# Shaping a minibinder for Cmr5

A tyrosine, its broad ring tipped with a hydroxyl, stands on a helix of Cmr5, a type III-B CRISPR-associated protein from Nocardiopsis. Our 76-residue minibinder starts out resting against that ring and the surface beside it.

The target sequence, possibly one domain of the protein: MSTAKRLDNQMAGLAYQILQPGFTLEVRTRMRQLPARLRGGGLAATYAFILSHSGQANAVEKAYTRLAEVIARYVAEHRLIPDGPEQMDPYLFLEQLSKSKMTPTTYTRISLRVEALAGWMSRLSDALEPQSDQGGDRGQE

The starting binder: NDEEDYFKVLFKFEGFGNPERFERSFKRMIDQLEYNAKRASPKRRKIYKKIIKLVKRIYRNMKKFAREARRRRRRR

Here is the predicted structure of the unmutated complex.
């Protein structure tokens, strides 16, 4: 089995499980945008942007919250941070990135893995039907 | 080339090649967060302040590591 095929199987299964609950049009839109945002702004800036826009007040805030949670859970579940927490909420993840022990090598590895996750979420979001029709224009960035 | 890929990722994420540009890009991001915090509700402002503190720390740590990496490459 090739490395690309093995990664495809692992990411598709995990992403499918993560995406099913609460997959809205707003989530799909943000997942489609995420790979380009990561390439352009990098992990720290992109995650800070996502987290600063996250919340529960409306569908867009919930979508950013979902993205932040999926990323933090992925990093924790895959043990990407040496001696890091086994479970992380988004704020704890950002805090881990800010620790003086966070080396450029570990940061870079996390960045590459999160970019791969973002690519899978973007592809999966094209295949999944959004769960709710929010109606009207919800164009908060 | 693992070393080249590493520096591309680091400099892309934290600014690239020019310390003044790197610092301006970071400042621009922080200024935007602070501007939004000022206009936010008291509850959201606390969230912004926490995020700003953490982002500043990330930047300072990466800048420190970049300086040390340059020193090690020049050391003989």
């Amino acid at each position: 089995m090739s490395t690309a095929k093995r990664l495809d199987n692992q990411m598709a299964g995990l992403a499918y499980q993560i995406l099913q609950p609460g997959f809205t049009l707003e989530v799909r839109t943000r997942m489609r945008q995420l790979p380009a945002r990561l390439r352009g702004g990098g992990l720290a800036a992109t995650y800070a942007f996502i987290l600063s826009h996250s919340g529960q007040a409306n569908a867009v805030e919930k979508a950013y919250t979902r993205l932040a949670e999926v990323i933090a859970r992925y990093v924790a579940e895959h043990r990407l941070i040496p001696d890091g927490p086994e479970q992380m909420d988004p704020y704890l993840f950002l805090e881990q990135l800010s620790k003086s022990k966070m080396t450029p090598t570990t940061y870079t590895r996390i960045s590459l893995r999160v970019e791969a996750l973002a690519g899978w979420m973007s592809r999966l979001s094209d295949a999944l039907e959004p769960q709710s029709d929010q109606g009207g224009d919800r164009g908060q960035e | 080339n693992d070393e080249e890929d590493y520096f591309k990722v680091l400099f892309k994420f934290e600014g690239f090649g020019n310390p003044e540009r790197f610092e301006r890009s970071f400042k621009r991001m922080i200024d935007q967060l602070e501007y939004n915090a000022k206009r936010a509700s008291p509850k959201r402002r606390k969230i912004y302040k926490k995020i700003i503190k953490l982002v500043k720390r990330i930047y300072r740590n990466m800048k420190k590591f970049a300086r040390e990496a340059r020193r090690r490459r020049r050391r003989r």

The tyrosine is target Y91, and binder helix 3 makes most of the initial contact. Mutations always refer to the binder. Every structure here, and every gain, loss or tie, is a computational estimate rather than a measurement.

## 1. L33N, Y48R, R57L

Q: Binder L33 grazes target S52, Y48 rests against it, and R57 hydrogen-bonds to target S98. Is L33N/Y48R/R57L predicted to lose affinity?

A: Yes, predicted affinity falls. R48 gains a hydrogen bond to the target's S52 backbone, but L57 cannot make one to S98. The binder shifts, losing contacts with target A45 and Y91, which may outweigh the new bond.

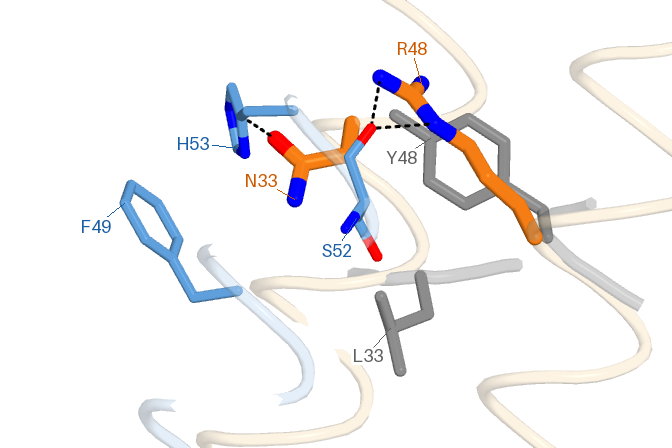
Y48R and L33N near target F49, S52 and H53, with old side chains gray, new ones orange and target residues blue. These views use one predicted model apiece and draw its polar contacts as dashes; the text counts only contacts that most of the models share.

## 2. E14A, I47L, N61D

Q: Binder E14 brushes target Y107, I47 lies on Y91, and N61 hydrogen-bonds to the backbone of target S98 and K99. Does E14A/I47L/N61D leave modelled binding unchanged?

A: No, modelled binding goes down, and no reliable pose emerges. Aspartate lacks asparagine's hydrogen-bond donor, one possible cause.

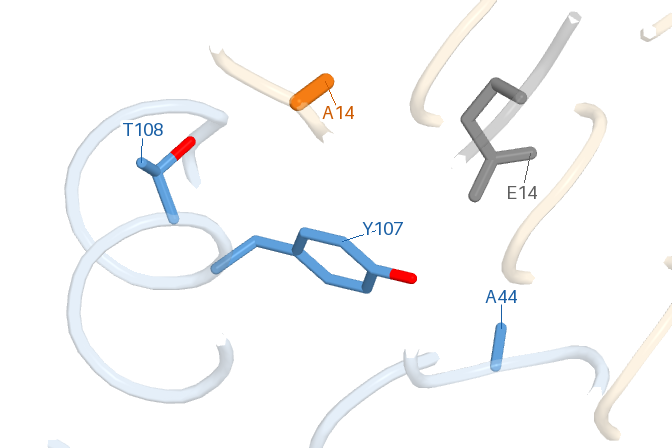
E14A, overlaid on the earlier pose, near target A44, Y107 and T108.

## 3. V9L, M29E

Q: Binder V9 skims target T108 and L112, while M29 lies against target A45. Should we expect V9L/M29E to weaken or strengthen association?

A: The prediction is weaker association. L9 now packs against both its neighbours, but E29 puts a charge against the methyl group of target A45, probably a poor match.

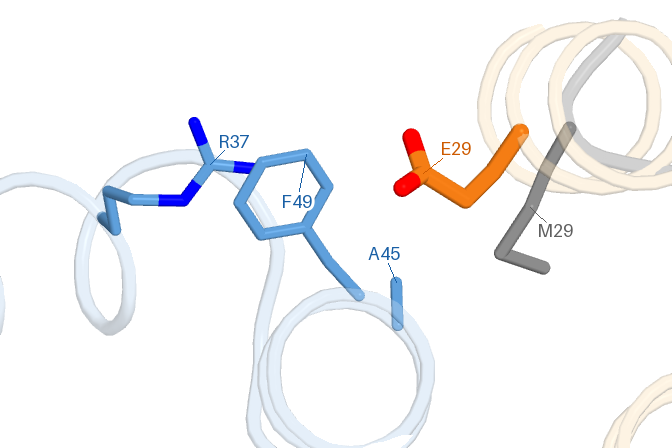
M29E beside target R37, A45 and F49.

## 4. K12R, R44M

Q: Binder K12 has no lasting contact. R44 forms a salt bridge with target E61 and hydrogen-bonds to the backbone of S52 and S54. Does K12R/R44M cost predicted affinity?

A: Yes, it does. M44 loses those polar links, while R12 only brushes target R39. In this design, apparently, nothing makes up for them.

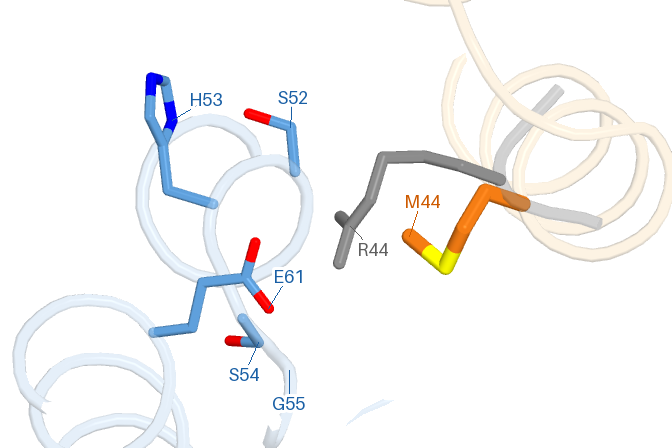
R44M near target S52, S54 and E61.

## 5. F13Y, E14D, L54I, F65R

Q: Binder F13 covers target G42 and E14 grazes Y107. L54 sits against target L94, E95 and S98, and F65 against T103 and P104. Is computed binding unchanged by F13Y/E14D/L54I/F65R?

A: No, computed binding drops sharply, and the binder's placement is uncertain. Losing the ring against target P104 may matter, but no single mutation can be blamed.

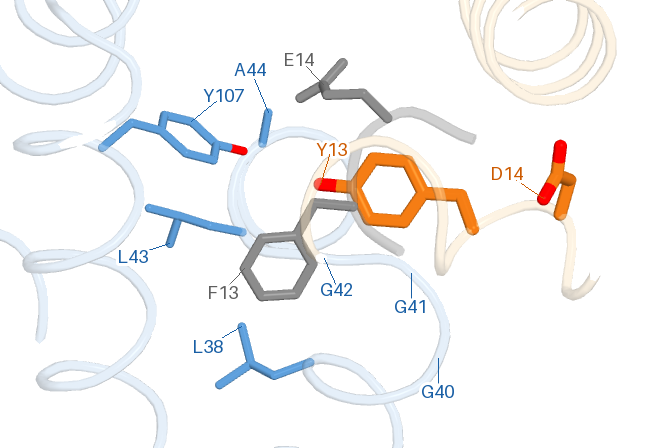
F13Y and E14D, superposed on the earlier pose, near target G42 and Y107.

## 6. K50W, L54Y, V55T

Q: Binder K50 leans on target Y91, L54 meets L94, E95 and S98, and V55 just reaches target A48. Does K50W/L54Y/V55T weaken or strengthen predicted association?

A: It greatly weakens it, leaving no trustworthy pose. Two large rings a turn apart might crowd each other, and threonine brings polarity to a nonpolar spot.

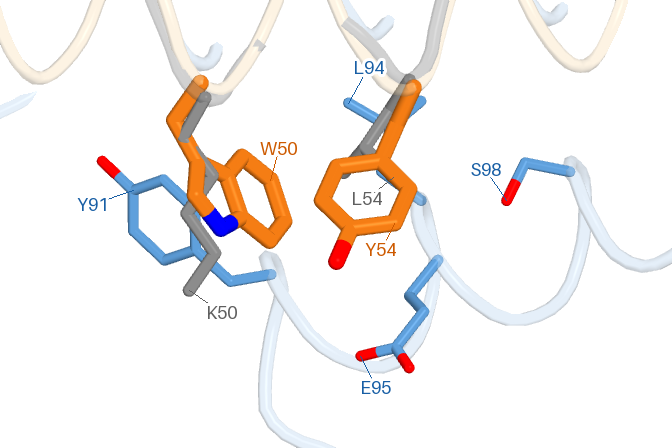
L54Y and K50W near target Y91, L94, E95 and S98.

## 7. F16Y, V55L, F65Y

Q: Binder F16, in a loop, has no stable contact. V55 grazes target A48, and F65 covers T103 and P104. Is F16Y/V55L/F65Y expected to lose affinity?

A: No, it gains predicted affinity and becomes the best design so far. The binder shifts: L55 packs against target A44 and A48, Y65 keeps the ring's contacts, and Y16 brushes target G40. Leucine's longer reach plausibly fills space over the small alanines, though the mutations are not separated.

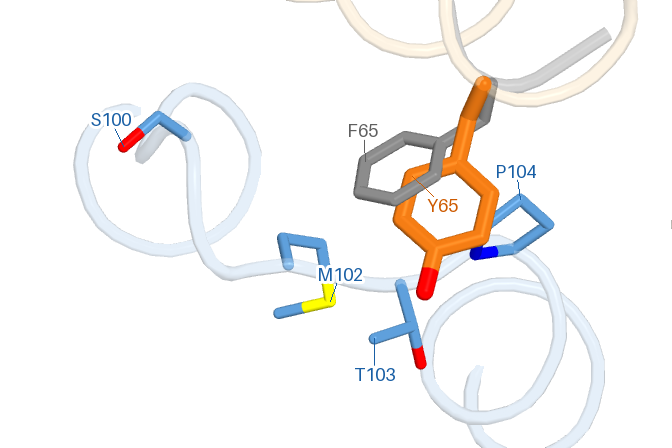
F65Y beside target T103 and P104.

## 8. E14K, L33V, I51E

Q: Binder E14 now hydrogen-bonds to target Y107, L33 grazes S52, and I51 nestles among target A48, L51, S52 and Y91. Does E14K/L33V/I51E leave predicted binding unchanged?

A: No, predicted binding falls steeply, with no convincing pose. Burying glutamate in that largely nonpolar patch is a likely cost.

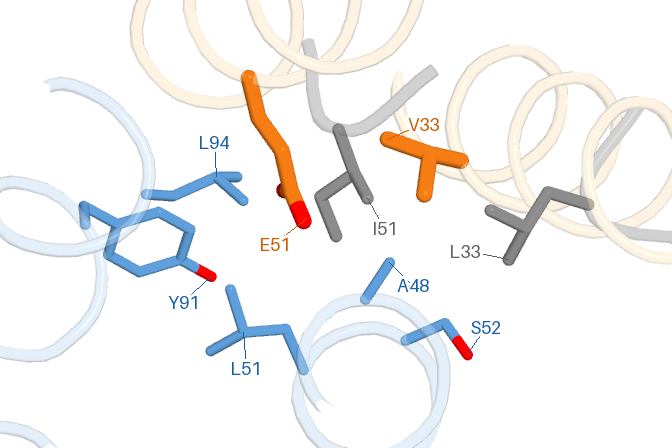
I51E and L33V near target A48, L51, S52 and Y91.

## 9. Y6L, E14D, L33H

Q: Binder Y6 now has no consistent partner, E14 bonds to target Y107, and L33 skims S52. Does Y6L/E14D/L33H weaken or strengthen the modelled association?

A: It is much weaker in the model. D14 loses the bond, perhaps being too short, and merely brushes the target's G40 to G42. L6 and H33 make only glancing contacts, and packing against target F49, A44 and T103 is lost elsewhere.

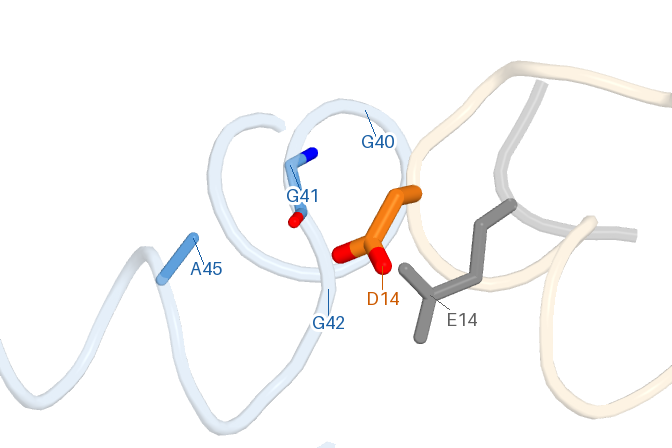
E14D near target G40, G41 and G42, with the old binder laid onto the new pose.

## 10. M29R, L33V, L55I, I58M

Q: Binder M29 touches target A45 and F49, and L33 grazes S52. L55 covers target A44 and A48, and I58 meets A44, L97 and S98. Does M29R/L33V/L55I/I58M lose predicted affinity?

A: Yes, a great deal, and the pose is unresolved. As with glutamate earlier, a charge at binder position 29 may suit this nonpolar surface poorly.

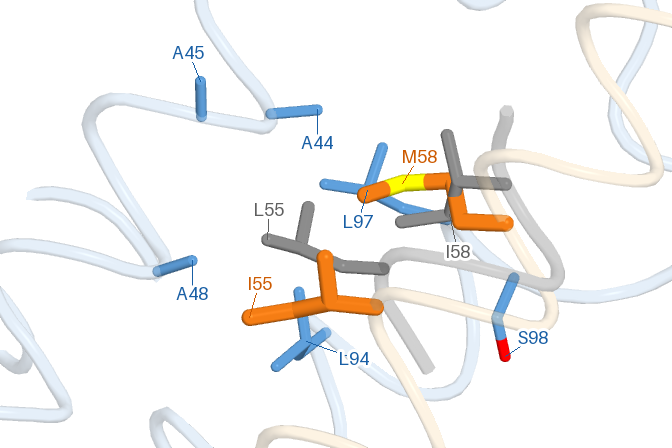
I58M and L55I near target A44, A48, L97 and S98.

## 11. Y6F, Y16A, Y65Q

Q: Binder Y6 has no regular contact, Y16 brushes target G40, and Y65 lies over T103 and P104. Is computed binding the same after Y6F/Y16A/Y65Q?

A: No, it is computed to be far weaker. In a shifted pose, F6 reaches target F49, which binder M29 loses, and A16 has no steady partner. Q65 still touches target P104 and bonds to the M102 backbone, but an amide may be a poor substitute for a ring against proline.

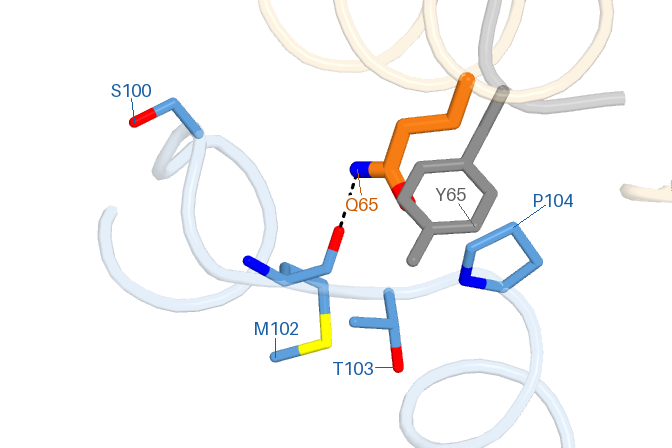
Y65Q beside target M102, T103 and P104.

## 12. I58G, N61F

Q: Binder I58 fits against target A44, L97 and S98, while N61 bonds to the target's S98 and K99 backbone. Would I58G/N61F be predicted to weaken or strengthen association?

A: To weaken it severely, with no dependable pose. Glycine removes the packing side chain and phenylalanine cannot make those bonds, so either could be responsible.

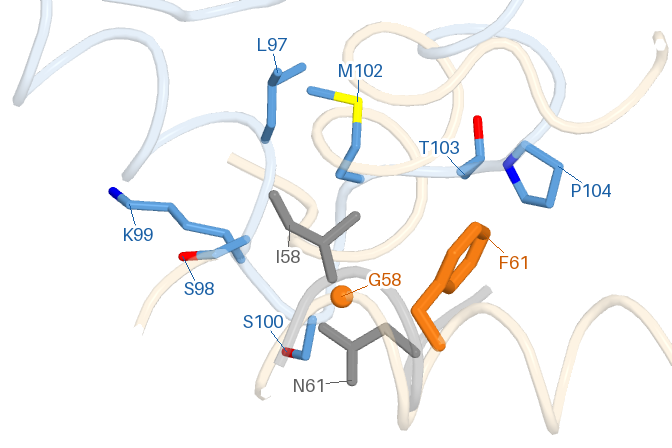
I58G and N61F, placed on the earlier pose, near target L97, S98 and K99.

## 13. Y6L, Y16R, I58P

Q: Binder Y6 lacks a steady partner, Y16 skims target G40, and I58 contacts A44, L97 and S98. Does the Y6L/Y16R/I58P variant lose modelled affinity?

A: Yes, the modelled loss is large, and the binder cannot be placed with confidence. Proline probably disrupts helix 3 as well as displacing the isoleucine.

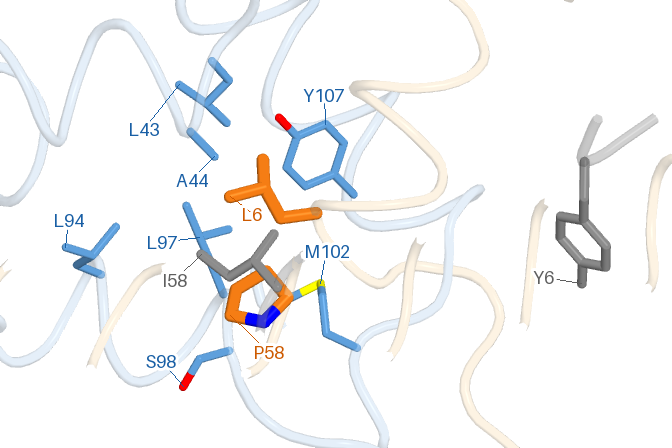
I58P and Y6L, overlaid on the earlier pose, with target A44, L97 and S98.

## 14. Y16L, I47K

Q: Binder Y16 grazes target G40, and I47 rests on Y91. Does Y16L/I47K leave predicted binding unchanged?

A: No, predicted binding goes up, and this is now the best design so far. The pose shifts, and L16 brushes target T108. K47 packs against target S52 and hydrogen-bonds to S54 and the backbone of L51 and S54, while binder R44 gives up its S54 bond. Lysine's long, amine-tipped chain seems suited to oxygens where a target helix ends.

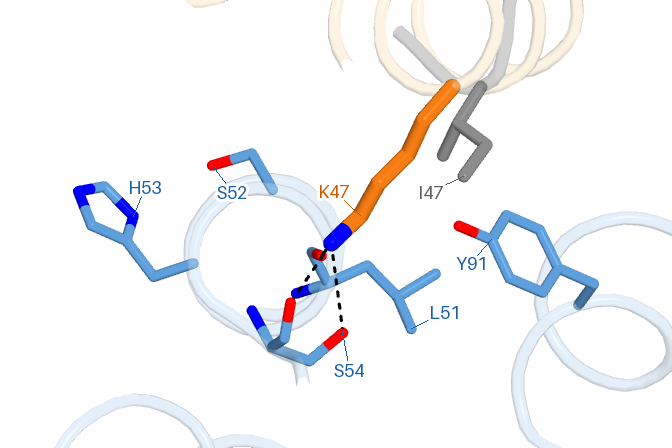
I47K near target L51, S52, S54 and Y91.

## 15. K47E, R57H

Q: Binder K47 makes those bonds to target L51 and S54, and R57 leans on target S98. Does K47E/R57H weaken or strengthen computed association?

A: It weakens it. H57 still meets target S98, but E47 only grazes Y91. Glutamate cannot donate to backbone carbonyls, which supports a role for the lysine.

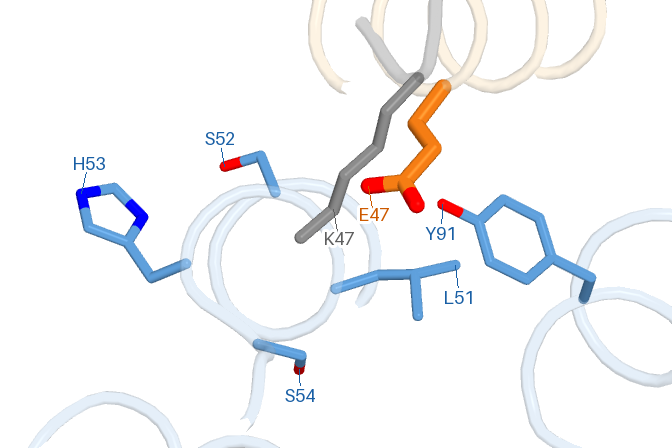
K47E near target L51, S54 and Y91.

## 16. R44M, L54F, R57K

Q: Binder R44 pairs with target E61, L54 touches L94, E95 and S98, and R57 also touches S98. Is R44M/L54F/R57K predicted to lose affinity?

A: No, predicted affinity is roughly preserved, and the best design so far stands. F54 and K57 keep the same partners, and binder E14 regains a bond to target Y107. M44 loses the salt bridge, which perhaps matters less now that K47 anchors this end.

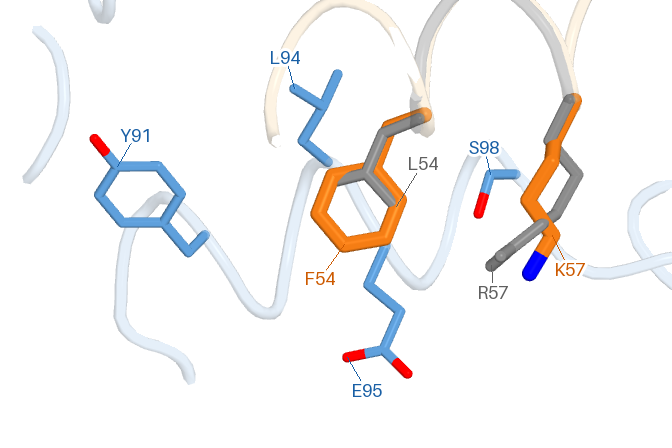
L54F and R57K beside target L94, E95 and S98.

## 17. D2L, D5L, F11Y

Q: Binder D2, D5 and F11, on helix 1, have no persistent target contacts. Does D2L/D5L/F11Y leave modelled binding unchanged?

A: No, modelled binding declines. The pose shifts and binder E14 bonds to target Y107, but the new residues find no steady partners. The contacts do not explain the loss.

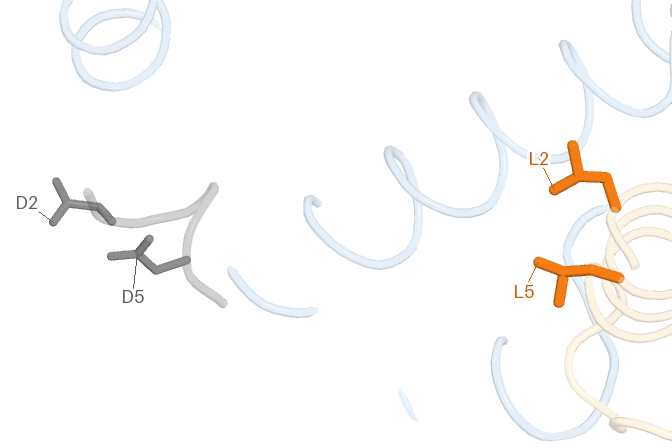
D2L and D5L, with the old binder laid onto the new pose and no target residue close enough to draw.

## 18. E3Y, F7M, L54M

Q: Binder E3 and F7 make no lasting contact, while L54 meets target L94, E95 and S98. Does E3Y/F7M/L54M weaken or strengthen predicted association?

A: Neither, to any clear degree, so it is not kept. Despite a shifted pose, Y3 and M7 find no stable contact and M54 keeps leucine's partners. Position 54 appears to accept several nonpolar shapes.

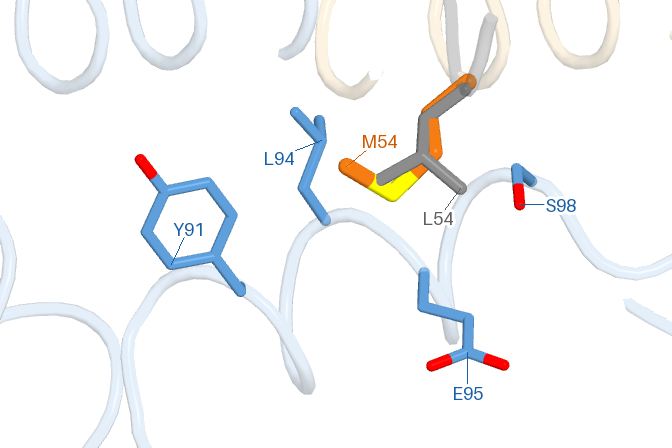
L54M beside target L94, E95 and S98.

## 19. D5E, F22I, S25Q, F26V

Q: Binder D5 has no steady contact. On helix 2, F22 grazes target Y107, S25 skims G41 and A45, and F26 brushes A44. Does D5E/F22I/S25Q/F26V lose computed affinity?

A: No, computed affinity rises, and these mutations are kept. I22 packs against target P104 and Y107, Q25 against G41, and binder P19 reaches P104. E5 and V26 add no contacts. Trimming two rings may let helix 2 settle closer, though no mutation is tested alone.

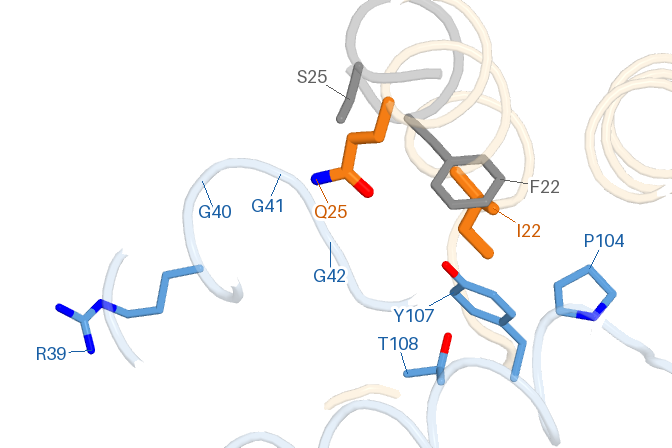
F22I and S25Q near target G41, P104 and Y107.

## What this target wants

Variant 19 is the best overall, with a confidently modelled interface and far better predicted binding than the start. It carries D5E, F16L, F22I, S25Q, F26V, I47K, V55L and F65Y.

The final binder: NDEEEYFKVLFKFEGLGNPERIERQVKRMIDQLEYNAKRASPKRRKKYKKIIKLLKRIYRNMKKYAREARRRRRRR

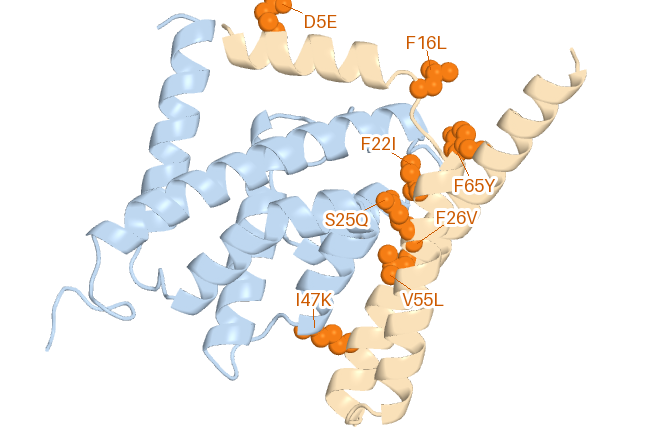
The final complex, with the target pale blue, the binder pale orange and side chains that differ from the start as orange spheres.

The predictions favor a nonpolar face on binder helix 3: I51 against target A48 and L51, L55 over A44 and A48, and I58 against L97. Position 54 appears to take leucine, methionine or phenylalanine, although variants carrying isoleucine or tyrosine there fare badly.

Beside that face, they favor hydrogen-bond donors: binder K47 for target L51 and S54, and N61 for the target's S98 and K99 backbone. Binder R44 pairs with target E61 but seems replaceable once K47 is present. Target P104 is best served by a ring at binder position 65, with I22 alongside, while binder M29 covers target A45 and F49.

The predictions argue against charges at binder positions 29 and 51, acids at 47 and 61, and replacing E14, L33 or I58. Because every variant combines mutations, each of these preferences remains an inference.